User: The target is an S-layer homology domain-containing protein from the Bacillus cereus group: YGDGKYGPDDILTREQMAQVLTNAFKFKGTKTTKFADVDKNSWAYGAISALEENGVTIGTGGNMYSPQMHVTREAYSQFLYNSINVVEKKKPETKP

The starting design is a 63-residue minibinder: MKYSSKEIIDMISMAAEYLYKKETKDEELIQLSADLVDYLNNGDLSDEEVDEIVEKIREIIAQ

The two are predicted to dock like this:
């Protein structure tokens, strides 16, 4: 066969990236999402909801997450930066 | 090229996990993994360039 693979396994979509980041950074969520284009039955719903709840993503505009969109290198870098910052903010508080 | 697309995605995942574990914004690692993401989308790198990037990431995360 000429393609050697099925479907989009050769690309990285935003829903795949959500799972990568959630697993790597141990994000948790309550499965709430504002995004109109994320189906509650989606395999990635929990991961996308976790990113949203933890402030890692604001979506692509218009109350959309765009789960099937390819992740650009710029978006990937921003996802990483936001994830690291979120983890840093969850360190033990310093009392005044 | 030595690495499949799955192995490239696995390397991206390992880089992310390393950044989490070390609590670091290692700019070289971030940019190298971003280059792999860009390759998956556009294929703008030669096989040799991809292999070199993967090897560099493996060296960094082995520390």
């Amino acid at each position: 066969y000429g393609d050697g693979k099925y479907g989009p396994d050769d690309i990285l979509t935003r829903e795949q990236m959500a799972q990568v980041l959630t697993n790597a950074f141990k994000f948790k969520g309550t499965k709430t999402t504002k995004f109109a284009d994320v189906d509650k039955n989606s395999w990635a719903y929990g991961a996308i909801s976790a990113l949203e709840e933890n402030g890692v993503t604001i979506g692509t505009g218009g109350n959309m997450y765009s789960p099937q969109m390819h992740v650009t290198r710029e978006a990937y870098s921003q996802f990483l930066y936001n994830s690291i910052n979120v983890v840093e903010k969850k360190k033990p508080e310093t009392k005044p | 090229m030595k690495y499949s697309s799955k192995e490239i995605i696995d390397m991206i995942s390992m880089a992310a996990e390393y950044l989490y574990k070390k609590e670091t914004k290692d700019e070289e690692l971030i940019q190298l993994s971003a280059d792999l993401v860009d390759y998956l989308n556009n294929g703008d790198l030669s096989d040799e360039e991809v292999d070199e990037i993967v090897e560099k990431i493996r060296e960094i995360i082995a520390q």

Where does it sit?

Expert: Binder helix 1 runs from target D10 toward A24, F25 and K26. The following loop meets target Y81, I84 and E88, and helix 2 lies along target R73, Y76 and L80. All structures and binding effects here are computed, not measured. Each round is compared with the reference, the best design so far.

User: Binder I30 touches target L80, and binder S33 hydrogen-bonds to target Y76. Is it correct to say that I30→N/S33→V outperforms the starting design?

Expert: Incorrect; it is predicted to underperform badly. No reliable pose emerges, so the new contacts are unknown. Asparagine may suit the leucine poorly, and valine lacks serine's hydroxyl, but either change could be responsible.

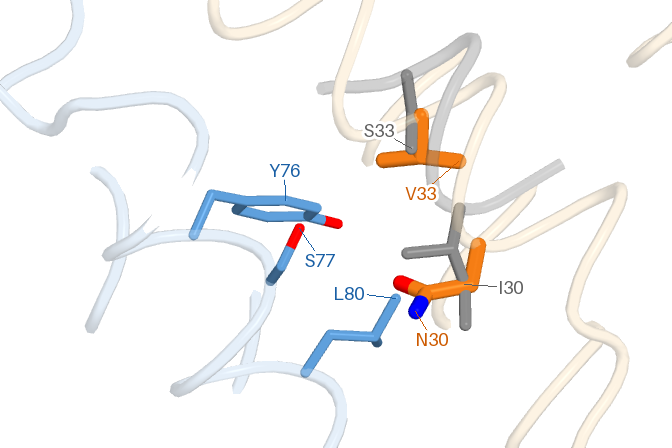
I30→N/S33→V beside target Y76, S77 and L80, with old side chains gray, new ones orange and target residues blue. In every panel, a dashed line is a polar contact in that particular model; only those that persist from model to model count as bonds in the text.

User: Binder S13 grazes target V20, and binder A34 rests against target R73 and Y76. Would you expect S13→V/A34→E to destabilise the complex?

Expert: Yes, the prediction is strong destabilisation. Yet V13 settles against target V20, while E34 adds a salt bridge to target R73 and hydrogen bonds to R73 and S77. Confining a charged glutamate where alanine sat may cost more than those bonds repay.

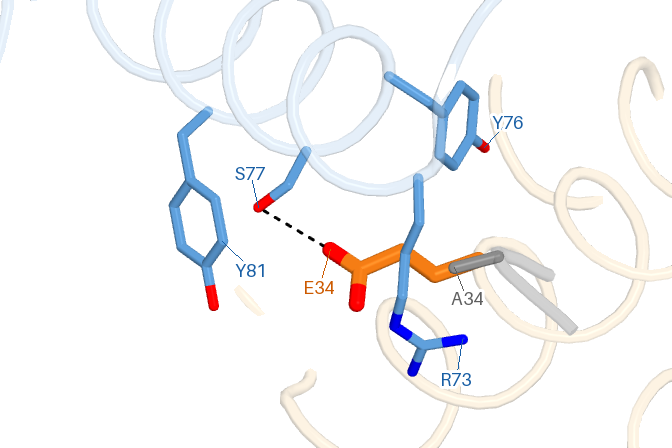
A34→E with target R73, Y76, S77 and Y81.

User: Binder Y20 lies against target A24, F25, K26 and V87, and binder S33 bonds to target Y76. Should I expect Y20→R/S33→M to leave binding intact, or change it?

Expert: Expect it to change, much for the worse. R20 hydrogen-bonds to the target's A24 backbone but loses V87. M33 reaches target L80 but gives up the Y76 hydrogen bond, and binder L19 leaves L80. Losing the ring, that bond or both probably outweighs the contacts gained elsewhere.

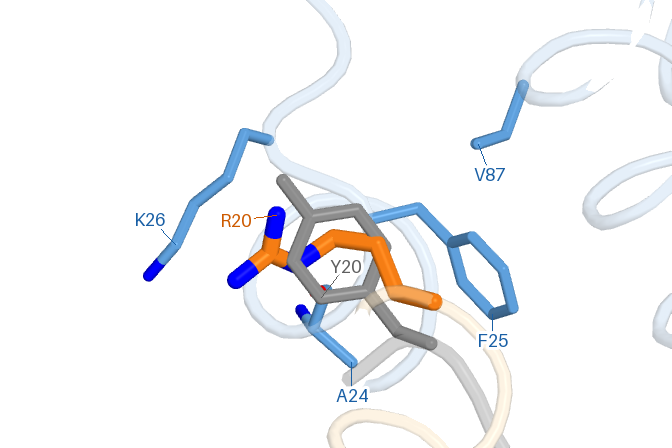
Y20→R with target A24, F25, K26 and V87.

User: Binder I12 touches target Y76, and binder Y20 spans target A24, F25, K26 and V87. Classify binding after I12→V/Y20→M as increased, decreased or unchanged.

Expert: Sharply decreased, as modelled. V12 still touches target Y76, but M20 keeps only target A24 and F25, and the pose shifts. The smaller side chains may seat helix 1 less well.

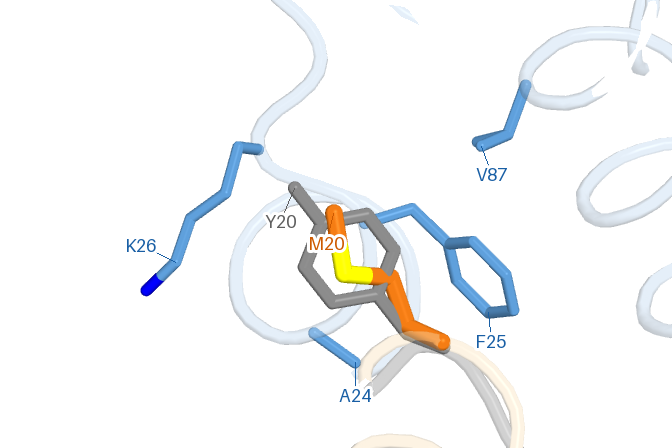
Y20→M with target A24, F25, K26 and V87.

User: Binder E23 forms a salt bridge with target K91. Binder K25 forms another with target E88, hydrogen-bonds to N85 and touches Y81 and I84. Can I order E23→M/K25→P without worrying about losing binding?

Expert: Yes, binding is predicted to improve, and this becomes the reference. P25 keeps target Y81 and I84, M23 brushes target I84, V87 and E88, and binder I30 gains target S77. Exposed salt bridges often contribute little, and proline may stiffen the loop, though neither change is tested alone.

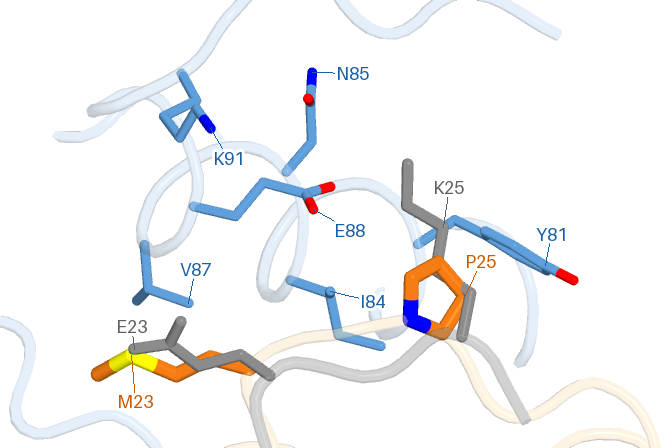
E23→M/K25→P with target Y81, I84, N85, V87, E88 and K91.

User: Binder K6 has no lasting target contact, and binder I9 skims target D10, I11 and L12. Does K6→E/I9→V make the association less stable?

Expert: No, computed stability is about the same, so the reference stays. E6 finds no partner either, and V9 just brushes target L12. Both positions seem peripheral enough to tolerate these changes.

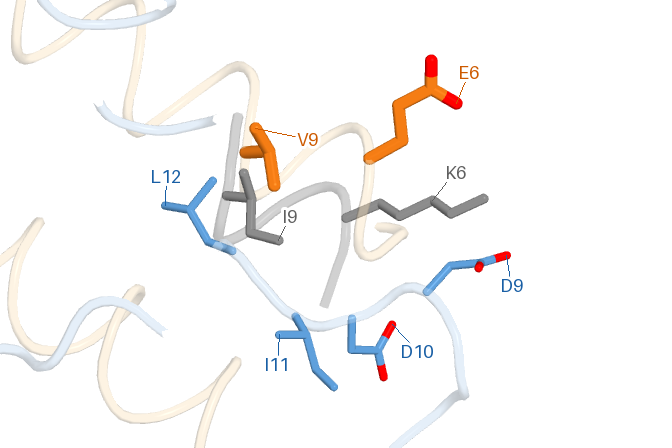
K6→E/I9→V with target D9, D10, I11 and L12.

User: Binder L19 contacts target L80 and I84, and binder E27 hydrogen-bonds to target Y81. Is it correct to say that L19→F/E27→D outperforms the reference?

Expert: Incorrect; it is predicted to underperform. F19 keeps the same partners, but D27 scarcely reaches target Y81, and binder I30 loses target S77 and L80. Aspartate may be too short for the bond, and the ring may crowd neighbouring packing.

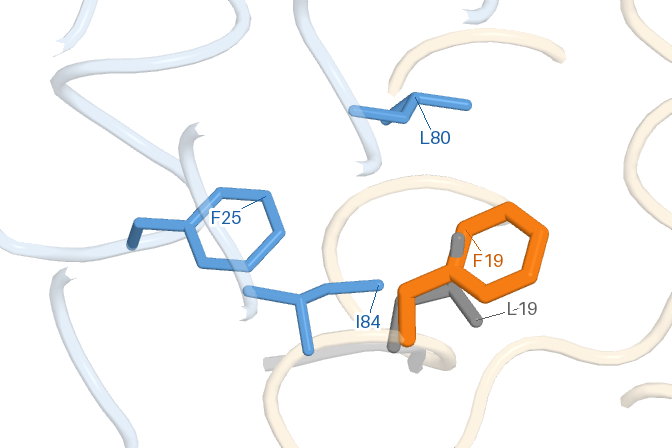
L19→F with target F25, L80 and I84.

User: Binder M23 brushes target I84, V87 and E88, and binder A34 sits against target R73 and Y76. Would you expect M23→T/A34→P to destabilise the complex?

Expert: Yes, the modelled complex is destabilised. T23 grazes only target E88. P34 adds target S77, but binder Q31 loses its hydrogen bond to target R73, and binder P25 leaves target Y81. Proline lacks a backbone NH and may distort helix 2.

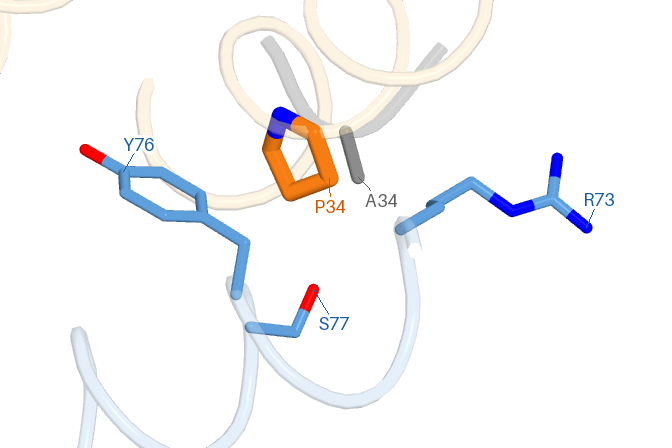
A34→P with target R73, Y76 and S77.

User: Binder Y20 covers target A24, F25, K26 and V87, and binder Q31 hydrogen-bonds to target R73. Should I expect Y20→L/Q31→E to leave binding intact, or change it?

Expert: Expect a large change for the worse. L20 keeps target F25 but trades its other partners for target S83 and I84, while E31 forms a salt bridge with target R73. Leucine probably cannot span the ring's patch, though the glutamate may contribute to the loss.

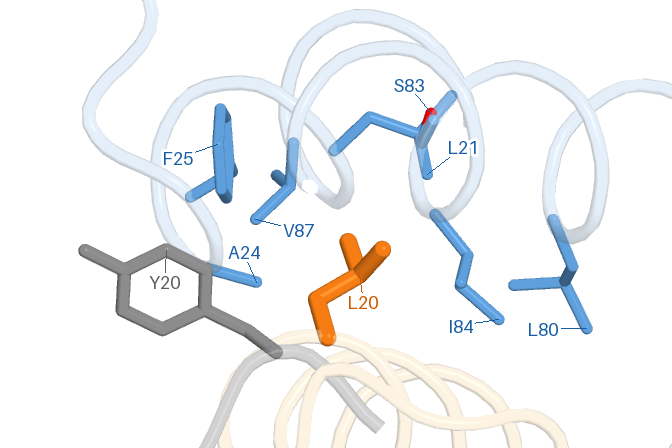
Y20→L with target L21, A24, F25, L80, S83, I84 and V87.

User: Binder T24 grazes target I84 and E88, and binder D38 forms a salt bridge with target R73. How would you classify binding after T24→E/D38→S?

Expert: Essentially unchanged in the prediction, so the reference stays. E24 skims target I84, and S38 touches target R73 without the bridge. Binder S33 and A34 lose target Y76, while binder N41 gains a hydrogen bond to the target's L12 backbone, which may compensate.

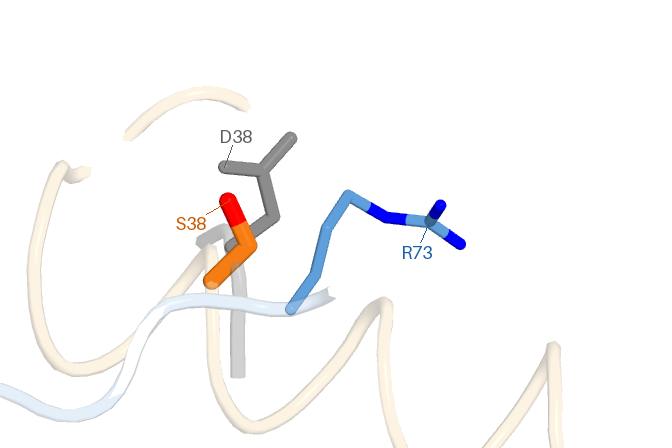
D38→S with target R73.

User: Binder Y20 still covers the patch around target F25, and binder A34 meets target R73 and Y76. Can I order Y20→M/A34→E without worrying about losing binding?

Expert: No, predicted binding drops. M20 again loses target K26 and V87, and E34 again bonds to target R73 and S77. Extra polar bonds apparently fail to offset a missing ring, a crowded position 34, or both.

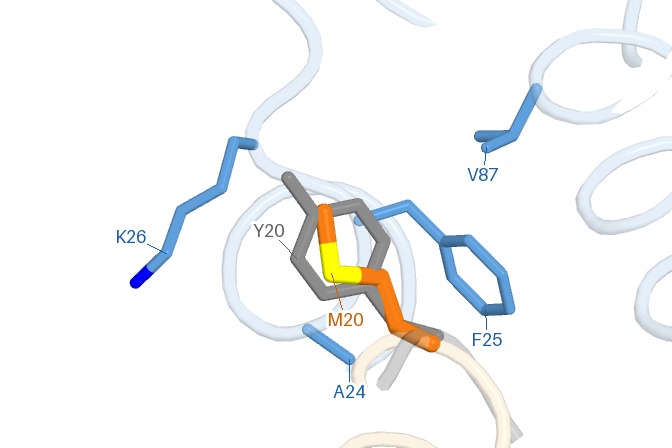
Y20→M with target A24, F25, K26 and V87.

User: Starting from those same contacts, does Y20→F/A34→Y make the association less stable?

Expert: Yes, far less stable, as computed. F20 loses target A24, and Y34 adds a hydrogen bond to target S77. Binder L19 and P25 both leave target I84, and P25 also leaves target Y81. Bulk at 34 may wedge the surfaces apart, and the missing hydroxyl at 20 may matter too.

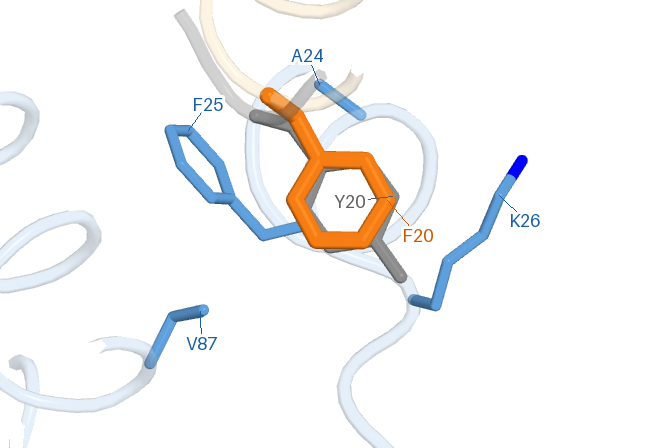
Y20→F with target A24, F25, K26 and V87.

User: Binder S33 touches and hydrogen-bonds to target Y76, while binder G43, in the loop after helix 2, has no regular partner. Is it correct to say that S33→T/G43→R outperforms the reference?

Expert: Correct; it is predicted to bind better, and both changes carry forward. T33 keeps both interactions with target Y76, R43 hydrogen-bonds to the target's D10 backbone, and binder I9 settles onto target L12. Threonine adds a methyl while retaining a hydroxyl, and arginine supplies reach; either could explain the gain.

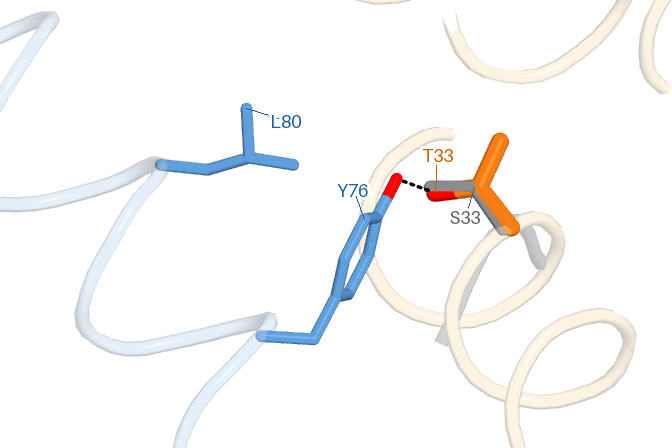
S33→T with target Y76 and L80.

User: Binder T24 skims target I84, and binder D38 pairs with target R73. Would you expect T24→G/D38→E to destabilise the complex?

Expert: Yes, severe destabilisation is predicted, with no dependable pose to explain it. Glycine may loosen the loop, or the longer glutamate may fit poorly beside target R73, where the small serine is tolerated.

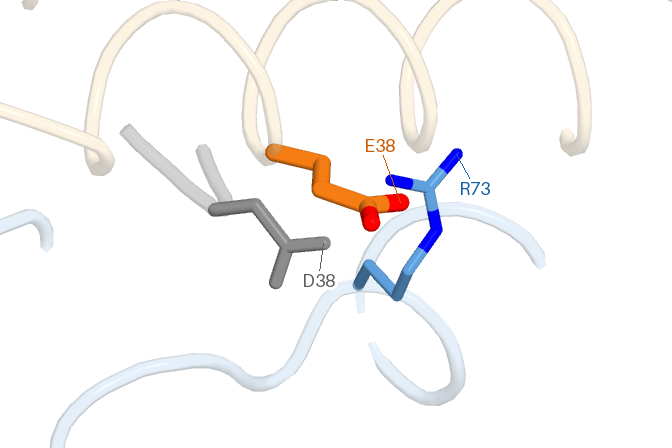
D38→E, laid onto the reference's pose, with target R73.

User: Binder E17 touches target A24, and binder Q31 hydrogen-bonds to target R73. Should I expect E17→Y/Q31→E to leave binding intact, or change it?

Expert: Expect it to change for the worse. Y17 still touches target A24, and E31 forms a salt bridge with target R73, but binder E27 loses its bond to target Y81. That loss may matter, as may adding another acid near binder E27 and D35.

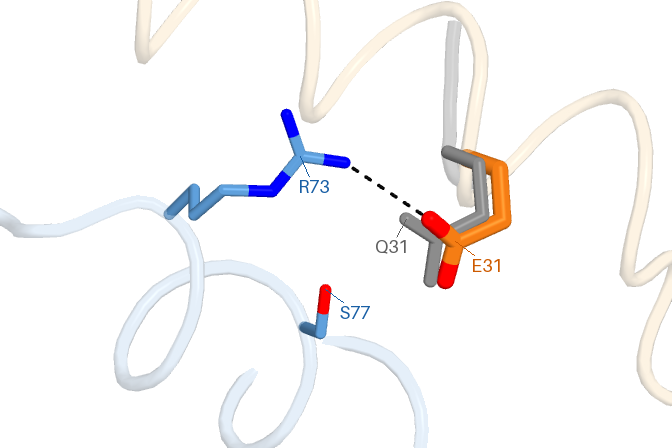
Q31→E with target R73 and S77.

User: Binder S13 grazes target V20, and binder R43 bonds to the target's D10 backbone. Classify the effect of S13→W/R43→N on binding.

Expert: Greatly decreased, by prediction, and the binder cannot be placed reliably. Tryptophan may be too large beside target V20, and asparagine may be too short to reach target D10.

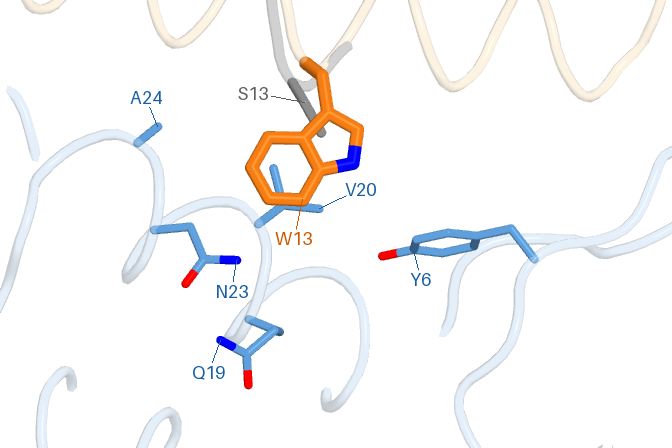
S13→W with target Y6, Q19, V20, N23 and A24.

User: Binder M23 brushes target I84, V87 and E88, binder V37 touches target Y76, and binder loop residue D44 has no persistent contact. Can I order M23→R/V37→N/D44→N without worrying about losing binding?

Expert: Yes, modelled binding improves, making this the reference. R23 rests on target V87, and N37 keeps target Y76 while hydrogen-bonding to the target's V71 backbone. N44 remains unengaged, and binder L40 gains target I11. Adding a backbone bond without sacrificing that packing plausibly helps, but the three changes cannot be separated.

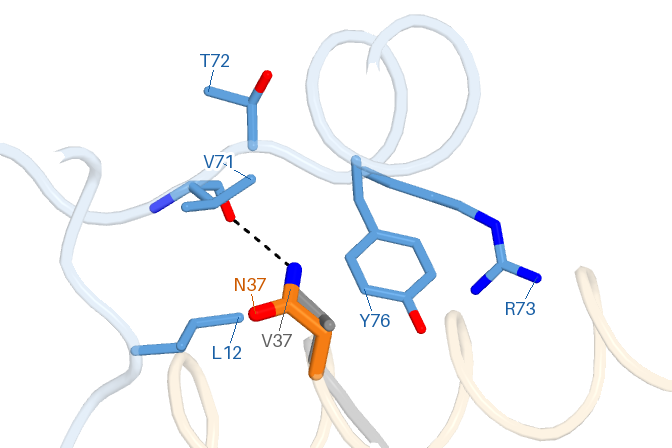
V37→N with target L12, V71, T72, R73 and Y76.

User: Binder R23 contacts target V87, binder A34 target R73 and Y76, and binder L40 target I11. Does R23→K/A34→L/L40→M make the association less stable?

Expert: Yes, predicted stability falls. All three keep their partners, and M40 adds target L12, but binder Q31 loses its bond to target R73. Leucine may crowd that arginine, consistent with the other replacements of binder A34.

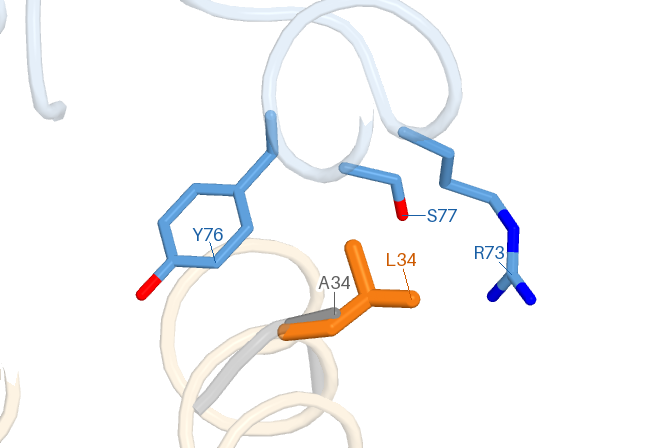
A34→L with target R73, Y76 and S77.

User: Which design is best overall?

Expert: The one carrying E23→R/K25→P/S33→T/V37→N/G43→R/D44→N. It is predicted to bind far better than the start, with a confidently modelled interface.

Its sequence is: MKYSSKEIIDMISMAAEYLYKKRTPDEELIQLTADLNDYLNNRNLSDEEVDEIVEKIREIIAQ

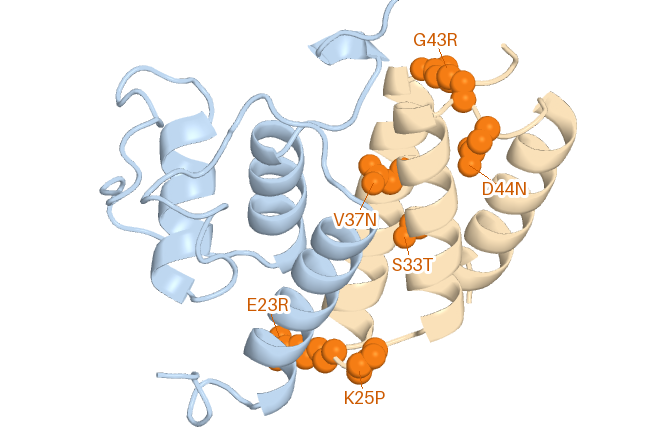
The final complex, with the target pale blue, the binder pale orange and side chains that differ from the start as orange spheres.

User: What does this target want from a binder?

Expert: The predictions favor tyrosine at binder position 20, spanning target A24, F25, K26 and V87, and a small alanine at 34, against target R73 and Y76. Every variant replacing either fares worse, although changes always come in groups, so individual preferences are inferences.

Around target Y76, they favor binder I12, a small hydroxyl-bearing residue such as T33, and an amide at 37 that also reaches the target's backbone. Binder Q31, D35 and D38 give target R73 polar partners, though the D38 bridge appears dispensable. Nonpolar binder L19, P25 and I30 cover the target's L80, Y81 and I84 patch, with binder E27 bonding to Y81. At the edges, long binder arginines at 23 and 43 reach target V87 and the D10 backbone, respectively.

The predictions disfavor designs with bulk or proline at binder 34, larger hydrophobic residues at 13, glutamate at 31, or no hydroxyl at 33. They favor preserving the close fit over simply adding salt bridges.